Design review of a minibinder against Sanguibacter menaquinone-dependent protoporphyrinogen oxidase

A phenylalanine on a loop marks this site on Sanguibacter menaquinone-dependent protoporphyrinogen oxidase, alongside a short, largely hydrophobic helix flanked by arginines. All structures and binding changes here are computed, not measured, and reflect how a structure prediction model rates each variant's interface.

Target sequence: MKVSVAVASKHGSTQEIGEVIAAELTAQGHEPQLHDMATASILDLDDSEAIVLGSAVYFGKWMMAASVFAQDLSSRVEGRPVWLFSTGPVGEPLKPADAEIDVDEQIRFTGASEHKVFAGRVDKSGLRLGERSVVLALRVQDGDYRDWDEVRGWARSIAEELTATAQTVTV

Starting binder, 84 residues: GEKFIDYFSEEEIEYLYELFEKDPEAFAKEIFKRGKEAGLDPNNDNPGAVLIYADENPEYYLDDLLEFFGDLEEQIEEKRKKNQ

This is the structural model for those sequences.
């Protein structure tokens, strides 16, 4: 099945998760297309049969570009299945907790059946001077908290559901 | 609404800019200090709320702090251009 995977990422971590989701969907026999919400039109999703939307989280919310994208998409979903994911939690235990991440608006706009939260990564190498100032003050260490088996397992569950749907459609 | 930088006078903005250029670590510590001293209500939509709710566990809110400090850098640069 044709699947649109659209992501909003500031530091690349969410983009990499979107890439792994797309790769797993391909391995399971689907046709994913990865989009950057900052540059893609919602019209670019019109030829897909399923939609996966993901965003990095700031202040408990999706990035503004992702929120606008989901809102603009609401009139074009047309009964297609939608999955949501959020990225960002770091540390042990991971923080913020899933309950602190608010995607109610995105669920209302898209009719999404599931929202999954994936851990993020701390990488200081790409930071602007203002961002580096806080990292220096807090003595932050680099770390990658992402669980790639969890990401692939979730993508596989999506792929299995899509395969089941395709098998029930008769020509 | 209001930007966090709008709580400062032109003289304070020049001080903060000089500190930012000279010692970025000290700049961030000064911003945390001033956010706490401003008496901001963490339950309101104020620009400095992250400085309050992240204070005890800042590493847990690192992405929020990065976004805040990146925006603050832009605000300082914009204010200085207008004052020139």

At the start, the binder's fourth helix meets both the loop carrying target Phe59 and the target helix from Leu129 to Leu138, which the binder's first two helices also touch. Each step makes one or more swaps in the parent, the best binder so far.

Step 1 combines Glu56Tyr, Leu66Lys and Glu73Leu, and predicted affinity is far lower. In the parent, loop residue Glu56 has no consistent partner, Leu66 lies against target Glu131, and Glu73 pairs with target Arg128 while hydrogen bonding to the Gly130 backbone. Leucine can make neither polar contact, a plausible cost, but the model cannot place this variant reliably and no swap is isolated.

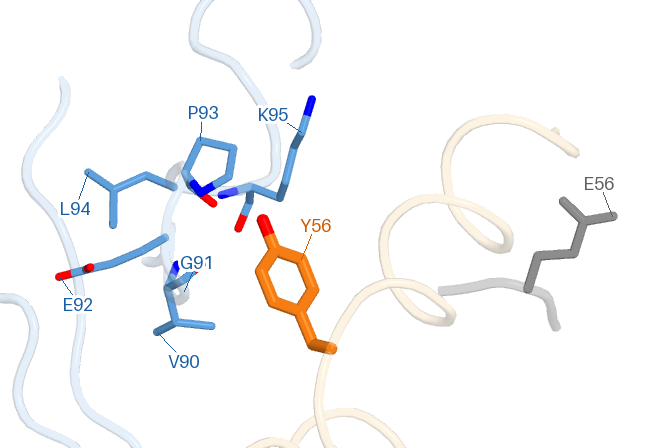
Glu56Tyr overlaid on the parent's pose near target Val90 to Lys95, with the old side chain gray, the new one orange and target residues blue. These views use one predicted model apiece and draw its polar contacts as dashes; the discussion ignores those that don't recur across predictions.

Step 2 pairs Phe32Arg with Asp64Thr, and the modelled interaction gets much weaker. The parent's Phe32, on the second helix, touches target Val134, and its Asp64, on the fourth, hydrogen bonds to the backbone of target Phe59. Placing a charge against valine or disturbing that bond could each hurt, though the variant's position is too uncertain to tell.

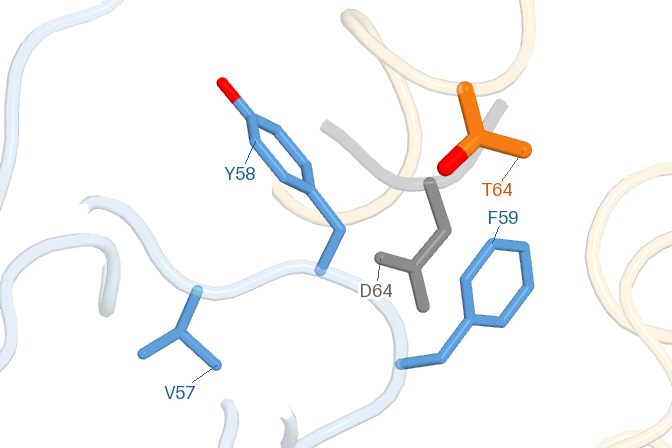
Asp64Thr beside target Val57, Tyr58 and Phe59.

Step 3 makes Asp64Tyr alone, and predicted binding is reduced. No dependable pose emerges, but the loss belongs to this one swap. A bulky ring probably cannot reproduce the short aspartate's hydrogen bond to the target Phe59 backbone.

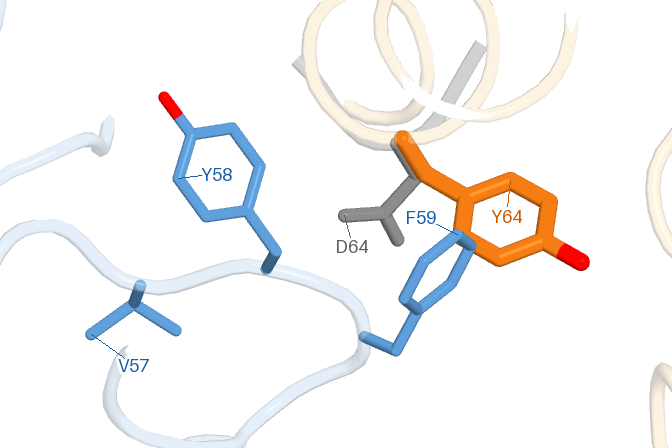
Asp64Tyr overlaid on the parent's pose near target Val57, Tyr58 and Phe59.

Step 4 brings Leu65Val, Leu66Ile and Glu67Asp to the fourth helix and is computed to be strongly unfavorable. The parent's leucines meet target Val134 and Glu131, and its Glu67 forms a salt bridge with target Lys10. The variant has no settled placement. Although the swaps look conservative, two shorten side chains and two add beta branching, which helices tolerate less well, so reach or helix stability may suffer.

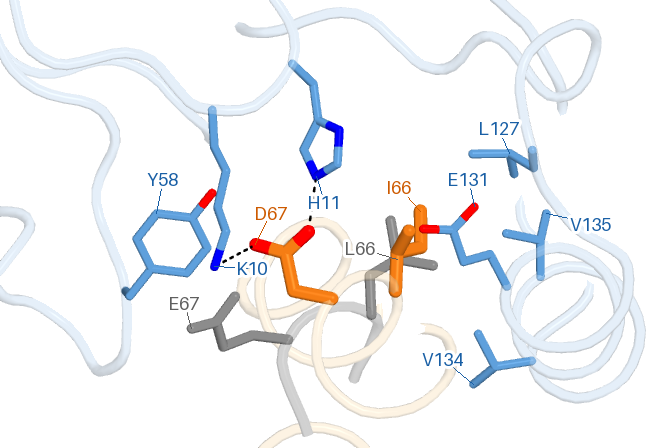
Glu67Asp and Leu66Ile with target Lys10, Tyr58, Leu127 and Glu131.

Step 5 introduces Pro58Val and Leu65Phe, giving a design much less likely to bind, by the model. In the parent, these fourth-helix residues rest on target Leu138 and Val134, respectively. Both replacements are nonpolar, which suggests a problem of shape, but there is no trustworthy pose to confirm it.

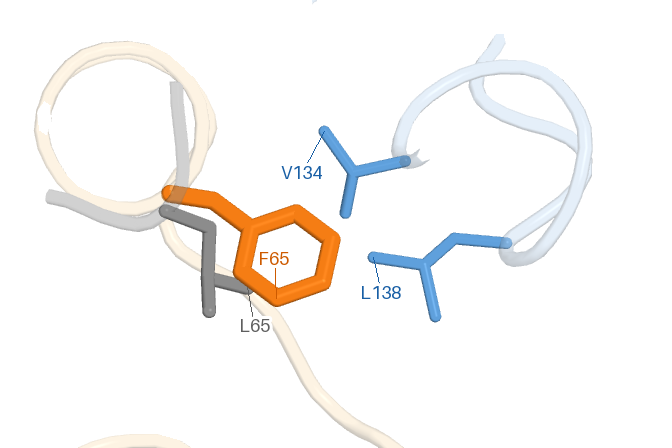
Leu65Phe overlaid on the parent's pose near target Val134 and Leu138.

Step 6 combines Asp63Asn and Glu74Asp, and predicted binding is improved. Both fourth-helix positions keep their partners: binder Asn63 lies against target Tyr58, and binder Asp74 retains the salt bridge to target Arg128. Removing one charge or shortening the other's reach may suit the site, but these contacts do not explain the gain. Both swaps carry forward.

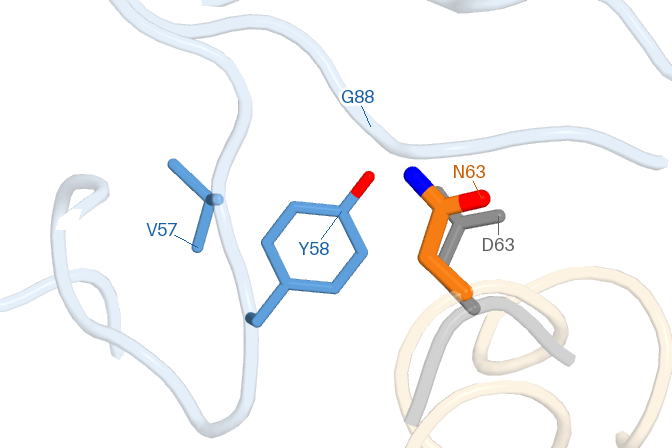
Asp63Asn beside target Val57, Tyr58 and Gly88.

Step 7 makes Leu62Gln and Glu67Asp, and predicted affinity is much lower. Binder Leu62 sits against target Val122 and Val140; glutamine keeps Val140 but trades Val122 for Val90. Binder Asp67 still pairs with target Lys10, yet loses the glutamate's contacts with target Tyr58 and Phe59. A polar amide among valines and a shorter acid are both plausible costs.

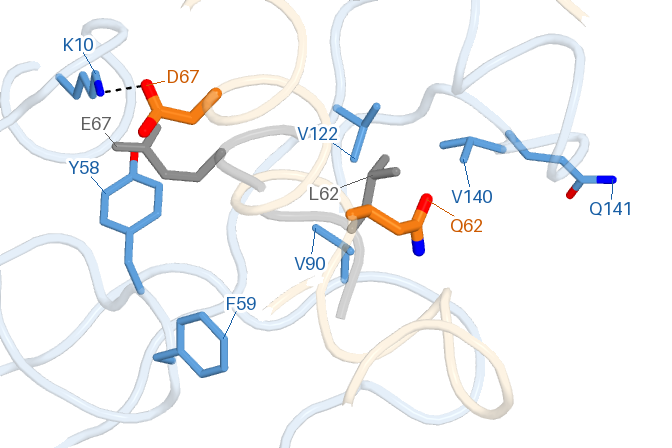
Leu62Gln and Glu67Asp with target Lys10, Tyr58, Phe59, Val90, Val122 and Val140.

Step 8 puts Pro24Asp and Ala28Met in the second helix, and the modelled interaction gets far weaker. Binder Asp24 gains a hydrogen bond to target Ser133 but gives up the proline's contact with target Leu129. Binder Met28 reaches target Ala137 and Leu138 instead of Ser133 and Val134, and binder Glu25 loses its salt bridge to target Arg139. The larger side chain may unsettle a close fit between helices.

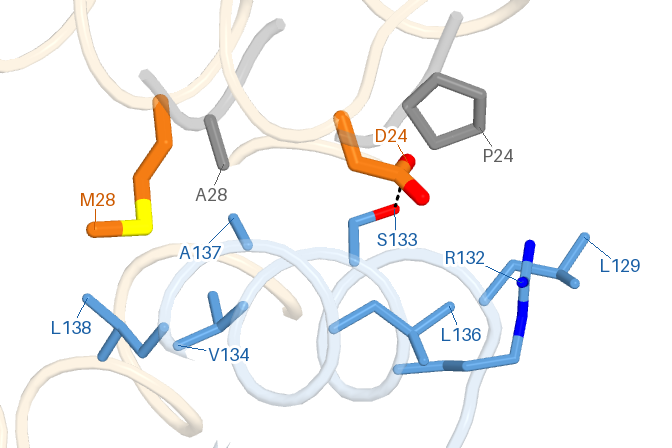
Pro24Asp and Ala28Met along target Leu129, Ser133, Val134, Ala137 and Leu138.

Step 9 introduces Tyr53Lys, Leu66Met and Lys82Glu and is computed to be favorable. Binder Met66 keeps the leucine's contacts with target Leu127 and Glu131 and adds Val135, while binder Phe69 gains target Gly130. Binder position 53, on the third helix, gives up a glancing touch on target Phe59, and position 82 has no stable contact before or after. Flexible methionine may fill this hydrophobic patch better, though its share is not isolated. All three swaps join the parent.

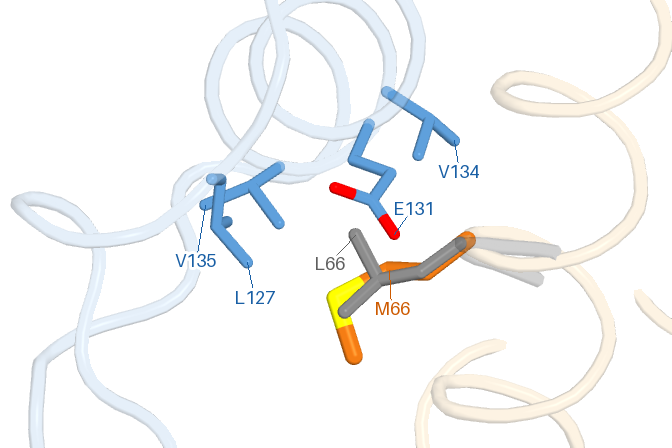
Leu66Met among target Leu127, Glu131, Val134 and Val135.

Step 10 combines Met66Lys, Phe69Gly and Asp74Glu, and predicted binding is sharply reduced. The model finds no reliable arrangement. Judging from the parent, lysine brings charge to target Leu127 and Val135, while glycine removes the ring covering target Gly130 and Val134 and may loosen the helix. Glutamate at binder position 74 pairs with target Arg128 in the starting design, so it seems the milder change.

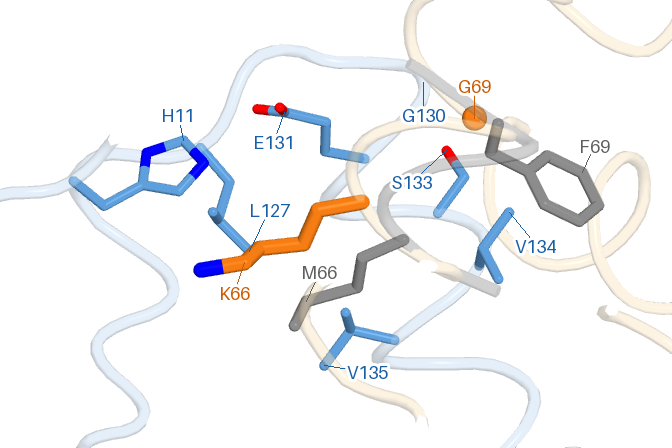
Met66Lys and Phe69Gly with target Leu127, Gly130, Glu131, Val134 and Val135.

Step 11 makes Asp64Ala, Glu73Asp and Asp74Gln, and the variant is far less likely to bind, by the model. Its placement is uncertain, but the swaps affect polar contacts at both ends of the site. Alanine's side chain cannot hydrogen bond to the target Phe59 backbone, and of the two binder acids facing target Arg128, one is shortened and the other neutralized. Any of these could contribute.

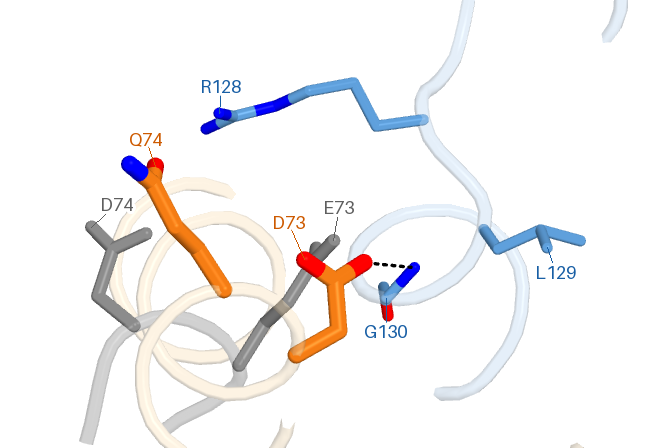
Glu73Asp and Asp74Gln beside target Arg128, Leu129 and Gly130.

Step 12 makes Glu59Gln alone, and predicted affinity is higher. Near the start of the binder's fourth helix, the glutamate only grazes target Lys95, and the glutamine brushes target Val90 and Gly91. Elsewhere, binder Pro47 gains target Phe59 and binder Leu62 gains target Val90, while packing by binder Ala28, Tyr60 and Glu73 thins. The benefit may be indirect, with the neutral amide letting the binder settle differently. The swap carries forward.

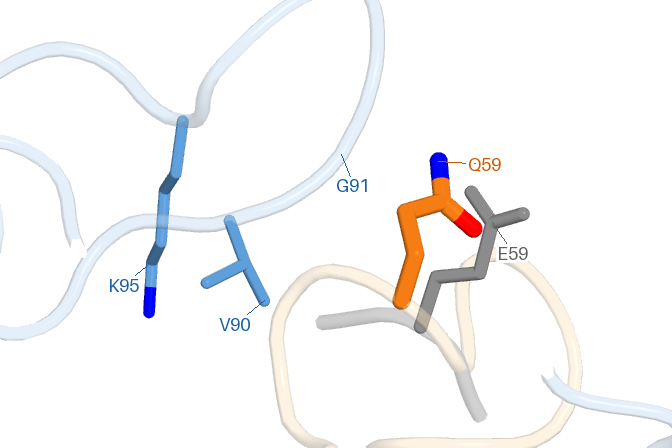
Glu59Gln near target Val90, Gly91 and Lys95.

Step 13 pairs Tyr60Trp with Phe68Val in the fourth helix, and the modelled interaction gets weaker. Tryptophan keeps target Lys95, adds Leu94 and Pro96, and hydrogen bonds to the Pro93 backbone. Valine sits against target Phe59, which the old ring only skims. However, binder Phe32, Val50 and Met66 lose target Val134, Phe59 and Val135, respectively, so the local gains appear to cost hydrophobic packing elsewhere.

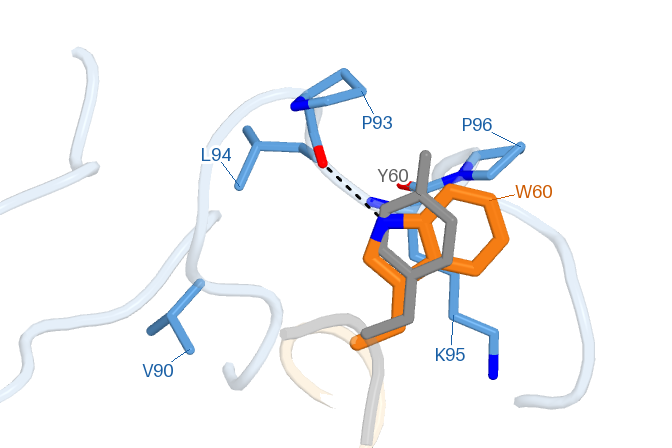
Tyr60Trp with target Pro93, Leu94, Lys95 and Pro96.

Step 14 makes Gln59Val alone and is computed to be unfavorable. Valine has no consistent partner, and the contacts of binder Pro47 with target Phe59 and binder Leu62 with target Val90 disappear again. Since valine is also neutral, removing the original charge seems insufficient; glutamine's length, polarity or better fit to a helix may matter.

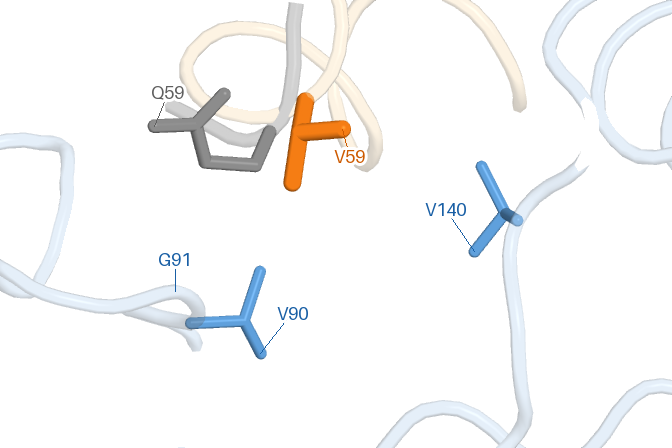
Gln59Val near target Val90, Gly91 and Val140.

Step 15 combines Asp64Lys and Phe69Gly, and predicted binding is greatly reduced. The swaps remove the acid bonded to the target Phe59 backbone and the ring lying over target Gly130 and Val134. Both losses probably matter, but they are not separated here and the model offers no convincing pose.

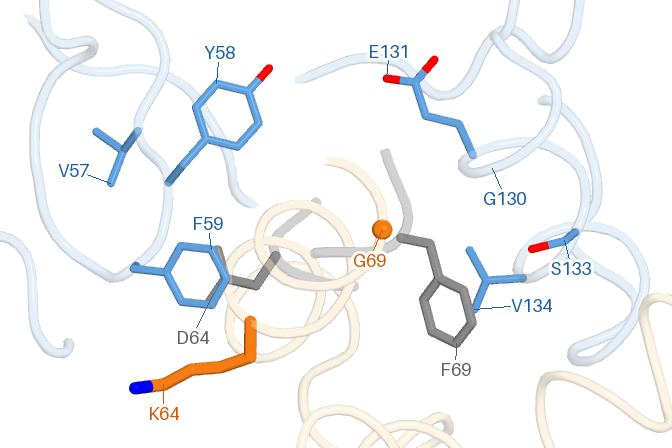
Phe69Gly and Asp64Lys overlaid on the parent's pose near target Tyr58, Phe59, Gly130 and Val134.

The best design is the one from step 12, with predicted affinity far higher than at the start. It carries Tyr53Lys, Glu59Gln, Asp63Asn, Leu66Met, Glu74Asp and Lys82Glu.

Final binder: GEKFIDYFSEEEIEYLYELFEKDPEAFAKEIFKRGKEAGLDPNNDNPGAVLIKADENPQYYLNDLMEFFGDLEDQIEEKRKENQ

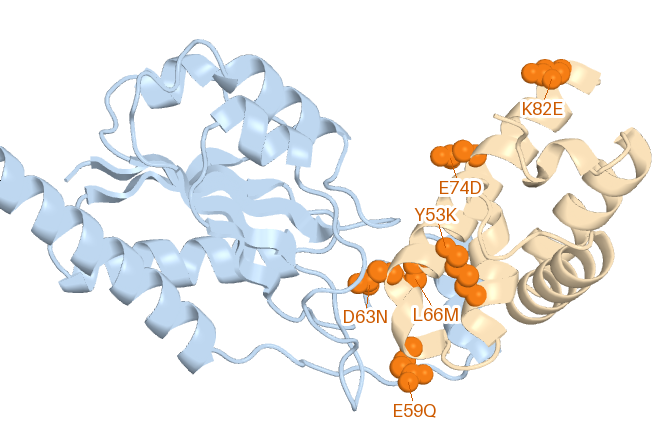
The whole final complex, with the target pale blue, the binder pale orange and side chains that differ from the start as orange spheres.

The predictions favor a binder that covers the target's short helix with well-fitted nonpolar side chains: binder Phe20 and Pro24 on target Leu129, a small Ala28 against target Ser133, Phe32, Leu65 and Phe69 around target Val134, and Pro58 on target Leu138. Binder Met66 reaches target Val135, and binder Leu62 sits among target Val90, Val122 and Val140.

Around that core, they favor polar groups of the appropriate length: binder Asp64 at the target Phe59 backbone, Glu67 at target Lys10, Glu73 and Asp74 at target Arg128, and Glu25 at target Arg139. Neutral amides suit binder positions 59 and 63, with Asn63 hydrogen bonding to the target Gly88 backbone in the final model.

Only binder Asp64 and Gln59 are supported by single swaps; the other preferences rest on grouped swaps or modelled contacts. With that limit, the predictions argue against replacing Asp64, putting charged or polar groups on the hydrophobic face, shortening Glu67, adding glycine or beta branching to the fourth helix, and gaining contacts at the edge at the expense of central packing.